A glutamate on an exposed helix, flanked by leucines, marks this site on the anti-sigma B factor antagonist/stage II sporulation protein AA (anti-sigma F factor antagonist) from Kitasatospora sp. SolWspMP-SS2h. The binder is a 125-residue nanobody, numbered sequentially rather than by an antibody scheme.

Target: MEVVHPPRELDWECGEDFAADLAAASLRGAVVVVDLSRTEFADSSALESLLVAHRRQQERGGRLVLAGPLRPVLRRLFHTAGTMEHFVFADDLAGALERVRAAG

Starting nanobody: DVQLVESGGGLVNPGGSLRLSCAASGRTSSFLGQGWFRQAPGKEREFVVAIVLSSFIIDAVSLEGRFTISRDNAKNTVYLQINSLRPEDTAVYYCASGTSFNFGLARSEEGYEYWGQGTLVTVSS

The predicted pose of the binder on its target:
Amino acid sequence: MEVVHPPRELDWECGEDFAADLAAASLRGAVVVVDLSRTEFADSSALESLLVAHRRQQERGGRLVLAGPLRPVLRRLFHTAGTMEHFVFADDLAGALERVRAAG
Amino acid sequence: DVQLVESGGGLVNPGGSLRLSCAASGRTSSFLGQGWFRQAPGKEREFVVAIVLSSFIIDAVSLEGRFTISRDNAKNTVYLQINSLRPEDTAVYYCASGTSFNFGLARSEEGYEYWGQGTLVTVSS
């Protein structure tokens, strides 16, 4: 299991670094947890990086888990983009760890 | 005033390849999705492949990866590469684009606002 801690603002300026962090985590483990609890803003570049990472983990038989608590603006981003039912969410990092253990 | 113009259609032999182009003009910088659909005679228009957000690709599972989308931003042009052509690929191919992204609508016509006139691909039998 690998945990990624994105910055407070995930925008196009951070986009390449965030995508690289996700890719590196994928190389180190089949389960990647993204701790969004400190993130206060995200745009479409962040969403795309998460979609790419989700696909990558699925293709390897692994998993991407997004850990909250989610700020309202992030929840709205995921809702508006139609991805609330596509991604796997956990209430917080502890819940994400339980979800990973339960799945096996 | 967005306009999409497809080109590159024609008659091809089975097993061949073809590259379709979709040139876009107007206010194209706001596109969040650009895709290809096709309509065979007597059938409903169906999704083929799309590129959404900046570079995320969504394809139709049933097409076995024979359709590849790419984009040249300098020319405001999106391409569809069709490989290993079969007679059942005969259809009018449409380019589509939209200014919003919803993952659940990315494979449906409702996800796209602008449409070209179509280009005919005929695969001989």
């Amino acid at each position: 299991m690998e945990v990624v801690h994105p910055p407070r603002e995930l925008d196009w300026e951070c986009g390449e670094d965030f995508a690289a962090d996700l890719a590196a985590a994928s190389l180190r483990g089949a389960v990647v947890v993204v701790d969004l609890s400190r993130t206060e803003f995200a745009d479409s570049s962040a969403l795309e990086s998460l979609l790419v990472a989700h696909r990558r983990q699925q293709e390897r038989g692994g998993r991407l888990v997004l850990a909250g608590p989610l700020r309202p603006v992030l929840r709205r981003l995921f809702h508006t983009a139609g991805t609330m039912e596509h991604f796997v969410f956990a209430d917080d990092l502890a819940g994400a760890l339980e979800r990973v253990r339960a799945a096996g | 005033d967005v306009q999409l113009v497809e080109s590159g259609g024609g008659l091809v032999n089975p097993g061949g390849s073809l590259r379709l182009s979709c040139a876009a003009s107007g206010r194209t910088s706001s596109f969040l999705g650009q895709g290809w659909f096709r309509q065979a005679p007597g059938k409903e228009r169906e999704f083929v492949v799309a590129i959404v957000l900046s570079s995320f690709i969504i394809d139709a599972v049933s097409l076995e990866g024979r359709f590849t989308i790419s984009r040249d931003n300098a020319k405001n042009t999106v391409y569809l590469q069709i490989n290993s052509l079969r007679p059942e690929d005969t259809a009018v191919y449409y380019c589509a684009s939209g200014t919003s992204f919803n993952f659940g609508l990315a494979r449906s016509e409702e996800g796209y606002e602008y449409w070209g006139q179509g280009t005919l691909v005929t695969v001989s039998s």

The nanobody's CDR2 meets that glutamate, E48, and its helical neighbors L47, L51, V52 and R55. CDR3 shares the two leucines and reaches target A81, T83 and H86. All structures and binding outcomes here are computed predictions, not measurements. Each design changes the parent, meaning the best nanobody so far.

## Design 1: positions 55 and 101

The changes are S to T at position 55 and F to H at position 101. The serine hydrogen-bonds to target E48 through backbone and side chain, and the phenylalanine rests against target L47, L51 and A81. Against this target, the pair is predicted to be strongly unfavorable. No reliable pose emerges, though histidine may be too polar for that greasy patch.

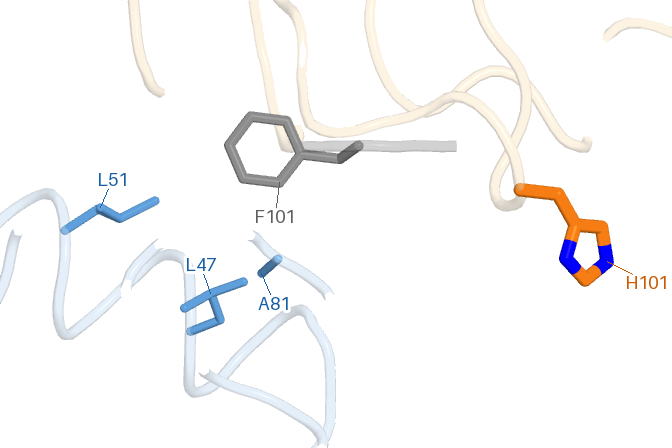
F to H at position 101, overlaid on the parent's pose, with the old side chain gray, the new one orange and target L47, L51 and A81 blue. These views use one predicted model apiece and draw its polar contacts as dashes; the description keeps to bonds found in a majority of the models.

## Design 2: positions 53 and 101

L to I at position 53 alters a contact with target L47 and E48, while F to P at position 101 removes the ring beside both target leucines. With these changes, the binder is expected to grip far worse. Its placement is uncertain; proline could both distort CDR3 and leave the leucines uncovered.

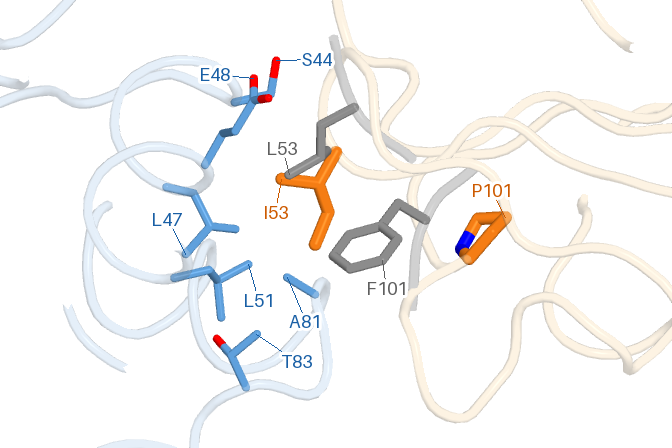
L to I at position 53 and F to P at position 101, near target L47, E48, L51 and A81.

## Design 3: positions 54 and 55

S to Y at position 54 and S to T at position 55 replace both serines bonded to target E48. Predicted binding goes down sharply, leaving no dependable contacts to read. Larger side chains may crowd the turn that cups the carboxylate.

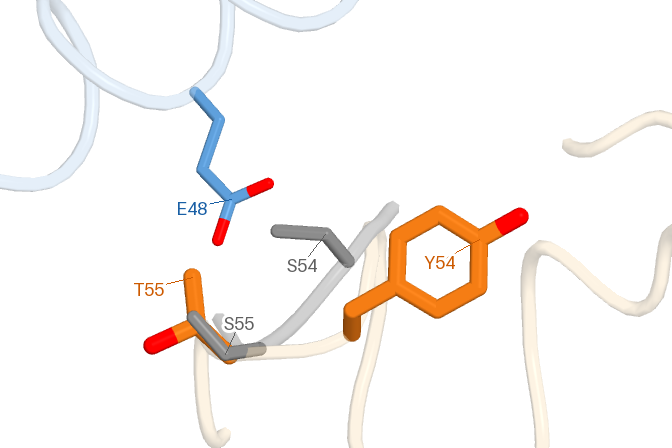
S to Y at position 54 and S to T at position 55, on the parent's pose beside target E48.

## Design 4: positions 56 and 103

F to H at position 56 accompanies F to S at position 103. The first ring lies across target E48, L51, V52 and R55, the second against target L51, T83 and H86. For this variant, computed affinity declines steeply. The pose is unresolved, but losing nonpolar cover over target L51 is a plausible cause.

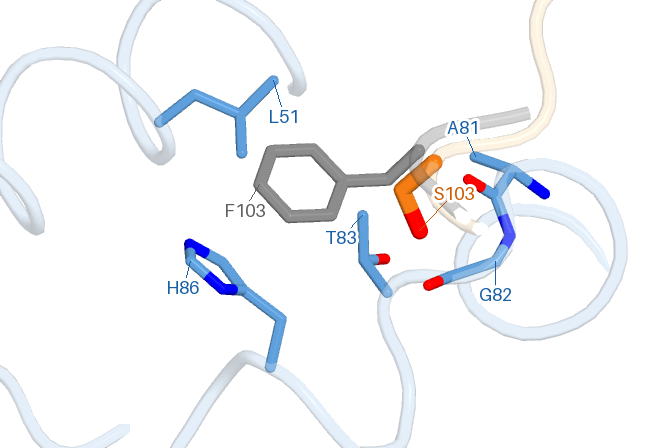
F to S at position 103, on the parent's pose near target L51, A81, T83 and H86.

## Design 5: positions 54 and 103

S to R at position 54 removes a hydroxyl bonded to target E48, and F to Y at position 103 adds one to the ring touching target L51, T83 and H86. This binder is a stronger predicted hit than the parent, and both changes carry forward. Binder R54 keeps only the backbone bond to the glutamate, while Y103 retains the old packing and a backbone-to-backbone bond with target A81. These contacts do not explain the gain.

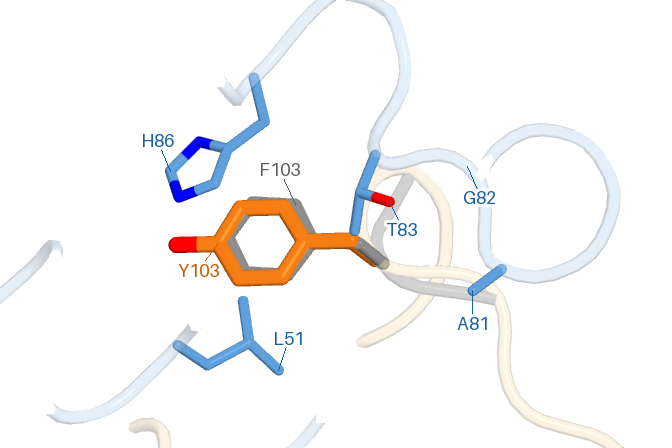
F to Y at position 103, with target L51, A81, T83 and H86.

## Design 6: positions 57 and 103

I to T at position 57 changes a residue whose backbone bonds to target R55. Y to L at position 103 replaces the ring against target L51, T83 and H86. The modelled effect is favorable, and this design becomes the parent.

Binder T57 keeps its bond, and L103 loses target L51 but holds its other contacts. Binder N102 gains a hydrogen bond to the backbone of target T80. The smaller leucine may let CDR3 settle differently, although either change could be responsible.

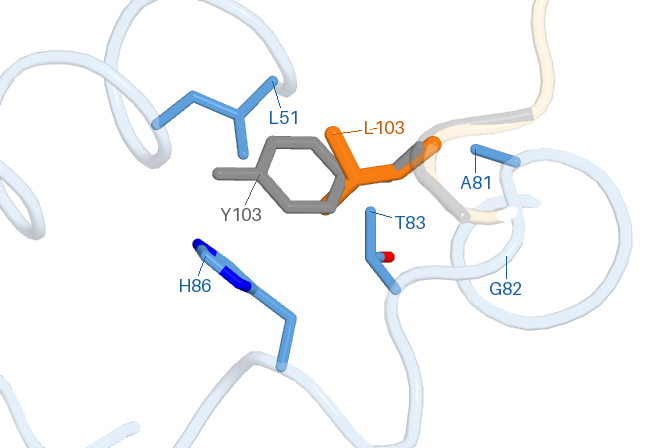
Y to L at position 103, with target L51, A81, T83 and H86.

## Design 7: positions 55 and 58

S to H at position 55 replaces a hydrogen-bond partner of target E48, and I to D at position 58 replaces a residue grazing target R55. With both, the binder is predicted to grip much worse, and no trustworthy pose results. Histidine may not fit where serine meets the glutamate.

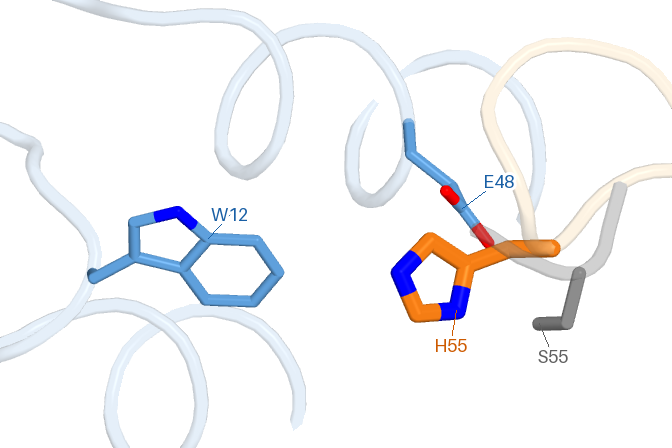
S to H at position 55, on the parent's pose near target W12 and E48.

## Design 8: positions 102 and 103

N to F at position 102 joins L to P at position 103. The asparagine bonds to target T80 and touches A81; the leucine pairs its backbone with target A81 and contacts T83 and H86. Expected binding goes far down, with no clear pose. Phenylalanine lacks a polar side chain and proline lacks a backbone NH, so both bonds may be lost.

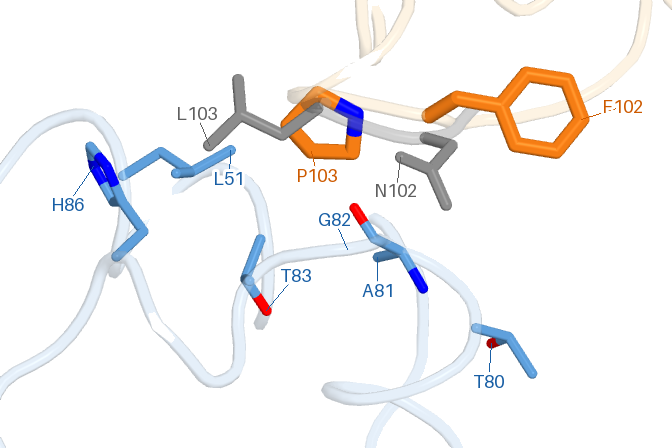
N to F at position 102 and L to P at position 103, on the parent's pose near target T80, A81, T83 and H86.

## Design 9: positions 56 and 102

F to I at position 56 removes the ring lying along the target helix, and N to L at position 102 removes the amide bonded to target T80. Modelled affinity declines heavily. The new contacts are uncertain, but isoleucine probably covers less helix, and a leucine side chain cannot hydrogen-bond.

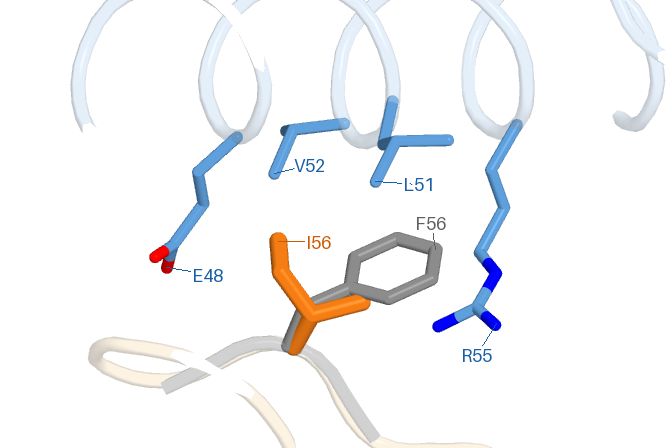
F to I at position 56, on the parent's pose against target E48, L51, V52 and R55.

## Design 10: positions 53 and 104

L to M at position 53 comes with G to F at position 104. The leucine leans on target L47 and E48, and the glycine brushes target G82. This binder is a far weaker predicted hit than the parent. Without a credible pose, contacts cannot show which change is responsible.

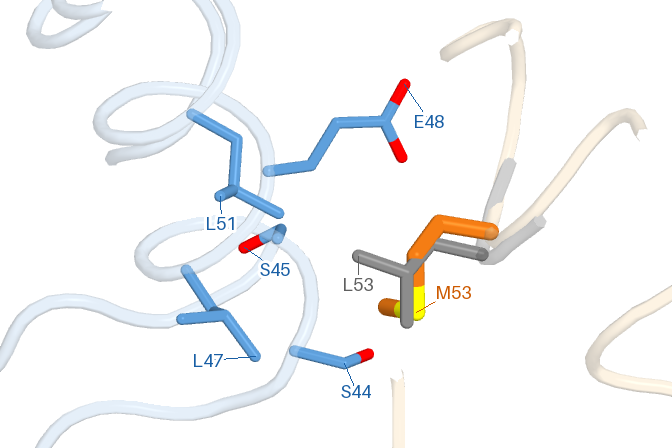
L to M at position 53, on the parent's pose near target S44, L47, E48 and L51.

## Design 11: positions 56 and 103

F to H at position 56 and L to Q at position 103 replace side chains resting on the target helix and on target T83 and H86, respectively. The computed effect is highly unfavorable, and the binder has no settled placement. As in design 4, both positions turn polar, which probably makes them costlier to bury.

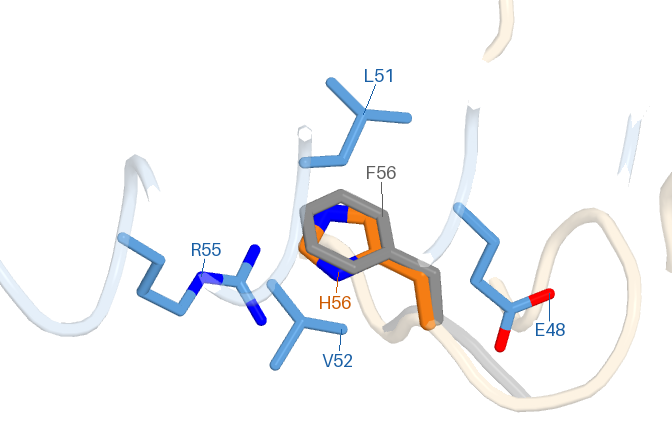
F to H at position 56, on the parent's pose against target E48, L51, V52 and R55.

## Design 12: positions 55 and 57

S to Q at position 55 and T to S at position 57 alter residues bonded to target E48 and R55, respectively. With this pair, the modelled grip is much worse and the pose unreliable. Glutamine can donate hydrogen bonds, but may be too long to reproduce serine's geometry.

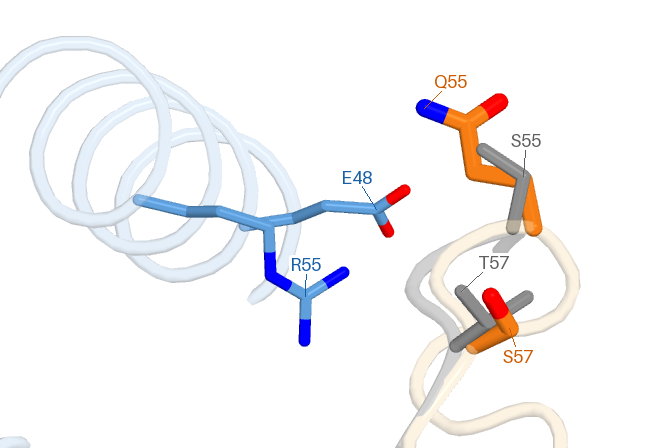
S to Q at position 55 and T to S at position 57, on the parent's pose beside target E48 and R55.

## Design 13: positions 54 and 109

R to S at position 54 is paired with E to V at position 109. In this parent the arginine touches target W12 and bonds through its backbone to target E48; binder E109 makes no lasting contact. Predicted binding stays put, so the parent is kept. Binder S54 preserves the backbone bond and V109 remains uninvolved, suggesting that position 54 works mainly through its backbone.

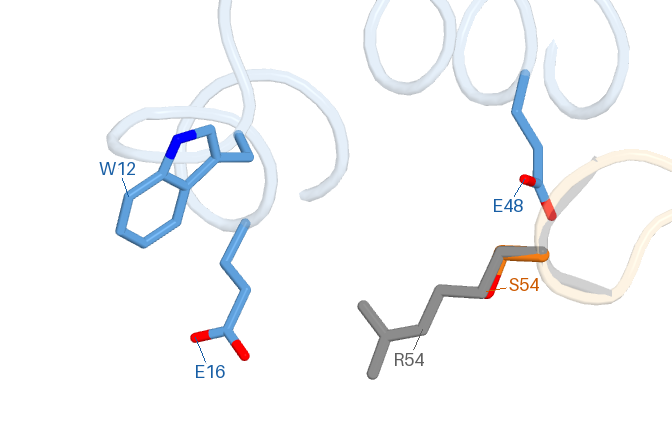
R to S at position 54, with target W12, E16 and E48.

## Design 14: positions 53 and 55

L to G at position 53 deletes the side chain against target L47 and E48, while S to Q at position 55 lengthens one bonded to that glutamate. Expected affinity declines sharply. No firm pose is available, but lost packing and a looser turn could both contribute.

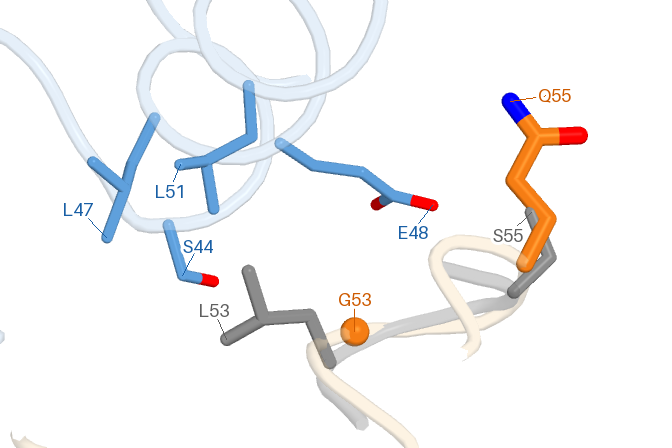
L to G at position 53 and S to Q at position 55, with target S44, L47, E48 and L51.

## Design 15: positions 52 and 103

V to S at position 52 changes a residue skimming target E48, and L to D at position 103 replaces the leucine against target T83 and H86. The result is a much weaker predicted hit than the parent, with no convincing placement. Burying a charge in the leucine's place is a likely cost.

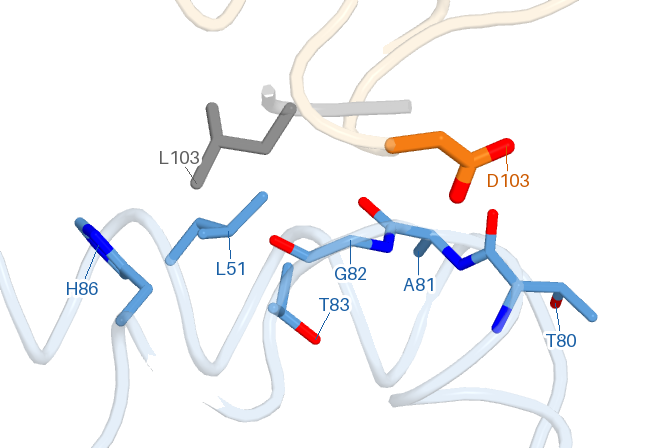
L to D at position 103, on the parent's pose near target L51, A81, T83 and H86.

## Design 16: positions 32 and 104

L to M at position 32, in CDR1, accompanies G to I at position 104. The leucine has no consistent target contact, and the glycine only grazes target G82. The pair is predicted to be favorable, and both changes carry forward.

Binder M32 lightly touches target S44, I104 just brushes target G82, and binder L53 loses its contact with target L47. These contacts do not account for the gain. Replacing glycine might stiffen CDR3, but neither change is tested alone.

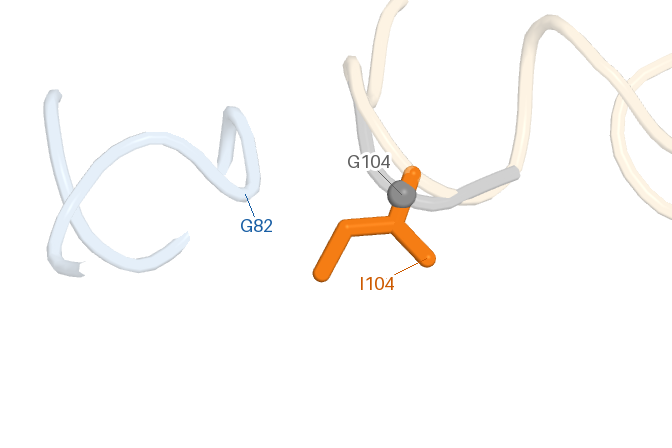
G to I at position 104, beside target G82.

## Design 17: positions 56 and 101

F to W at position 56 enlarges the ring on the target helix, and F to V at position 101 shrinks the side chain on target L47, L51 and A81. With these changes, the computed grip is far worse and the pose indeterminate. Tryptophan may be too bulky, or valine too short.

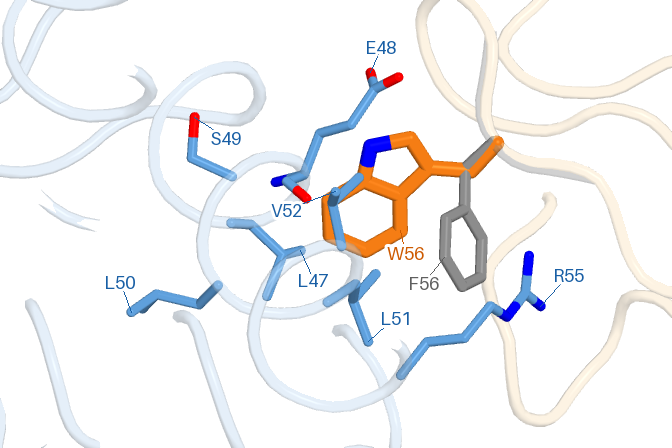
F to W at position 56, on the parent's pose near target E48, L51, V52 and R55.

## Design 18: positions 31 and 56

F to L at position 31 changes a residue without a stable contact, while F to Y at position 56 modifies the ring over target E48, L51, V52 and R55. Modelled binding stays about level, and the parent remains. Binder L31 does not engage, while Y56 keeps the old contacts and adds a hydrogen bond to target R55. That bond may only repay the cost of displacing water.

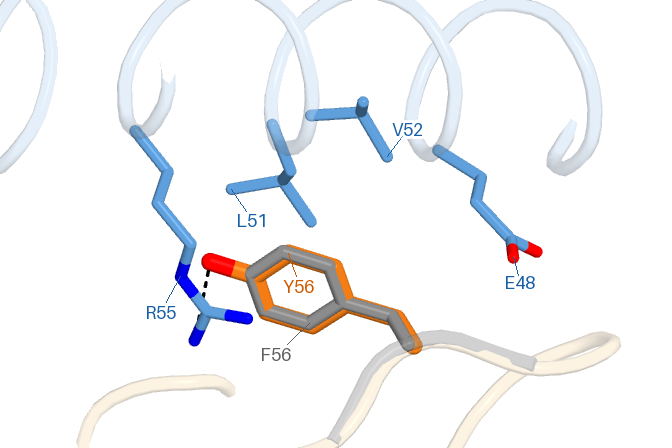
F to Y at position 56, with target E48, L51, V52 and R55.

## What the target wants

Design 16 is the best overall, with a confidently modelled interface and far better predicted binding than the start. It carries L to M at position 32, S to R at position 54, I to T at position 57, F to L at position 103 and G to I at position 104.

Final nanobody: DVQLVESGGGLVNPGGSLRLSCAASGRTSSFMGQGWFRQAPGKEREFVVAIVLRSFTIDAVSLEGRFTISRDNAKNTVYLQINSLRPEDTAVYYCASGTSFNLILARSEEGYEYWGQGTLVTVSS

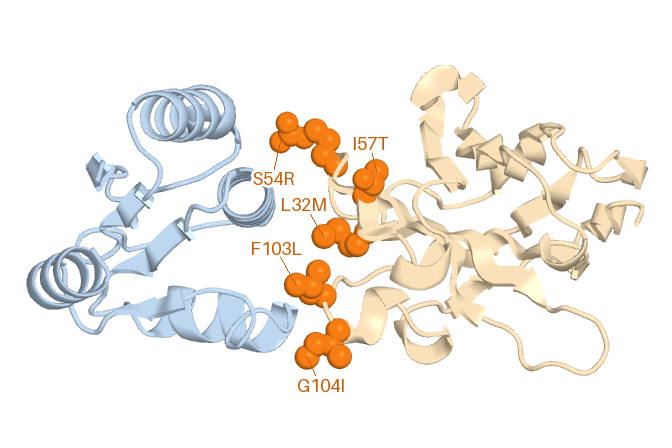
The final complex, with the target pale blue, the binder pale orange and side chains that differ from the start as orange spheres.

Because changes always come in pairs, preferences at single positions are inferences. In CDR2, the predictions favor backbone hydrogen bonds from positions 54 to 56 to target E48, supported by serine at 55 and leucine at 53. They favor phenylalanine or tyrosine at 56 to cover the helix, with the backbone at 57 bonding to target R55.

In CDR3, they favor phenylalanine at 101 on the target's leucine patch and asparagine at 102 for the backbone of target T80. Position 103 suits leucine or an aromatic residue that packs against target T83 and H86 while pairing backbones with A81.

The predictions argue against enlarging position 55, putting histidine, isoleucine or tryptophan at 56, or losing the ring at 101. They also disfavor nonpolar side chains at 102, and serine, glutamine, aspartate or proline at 103.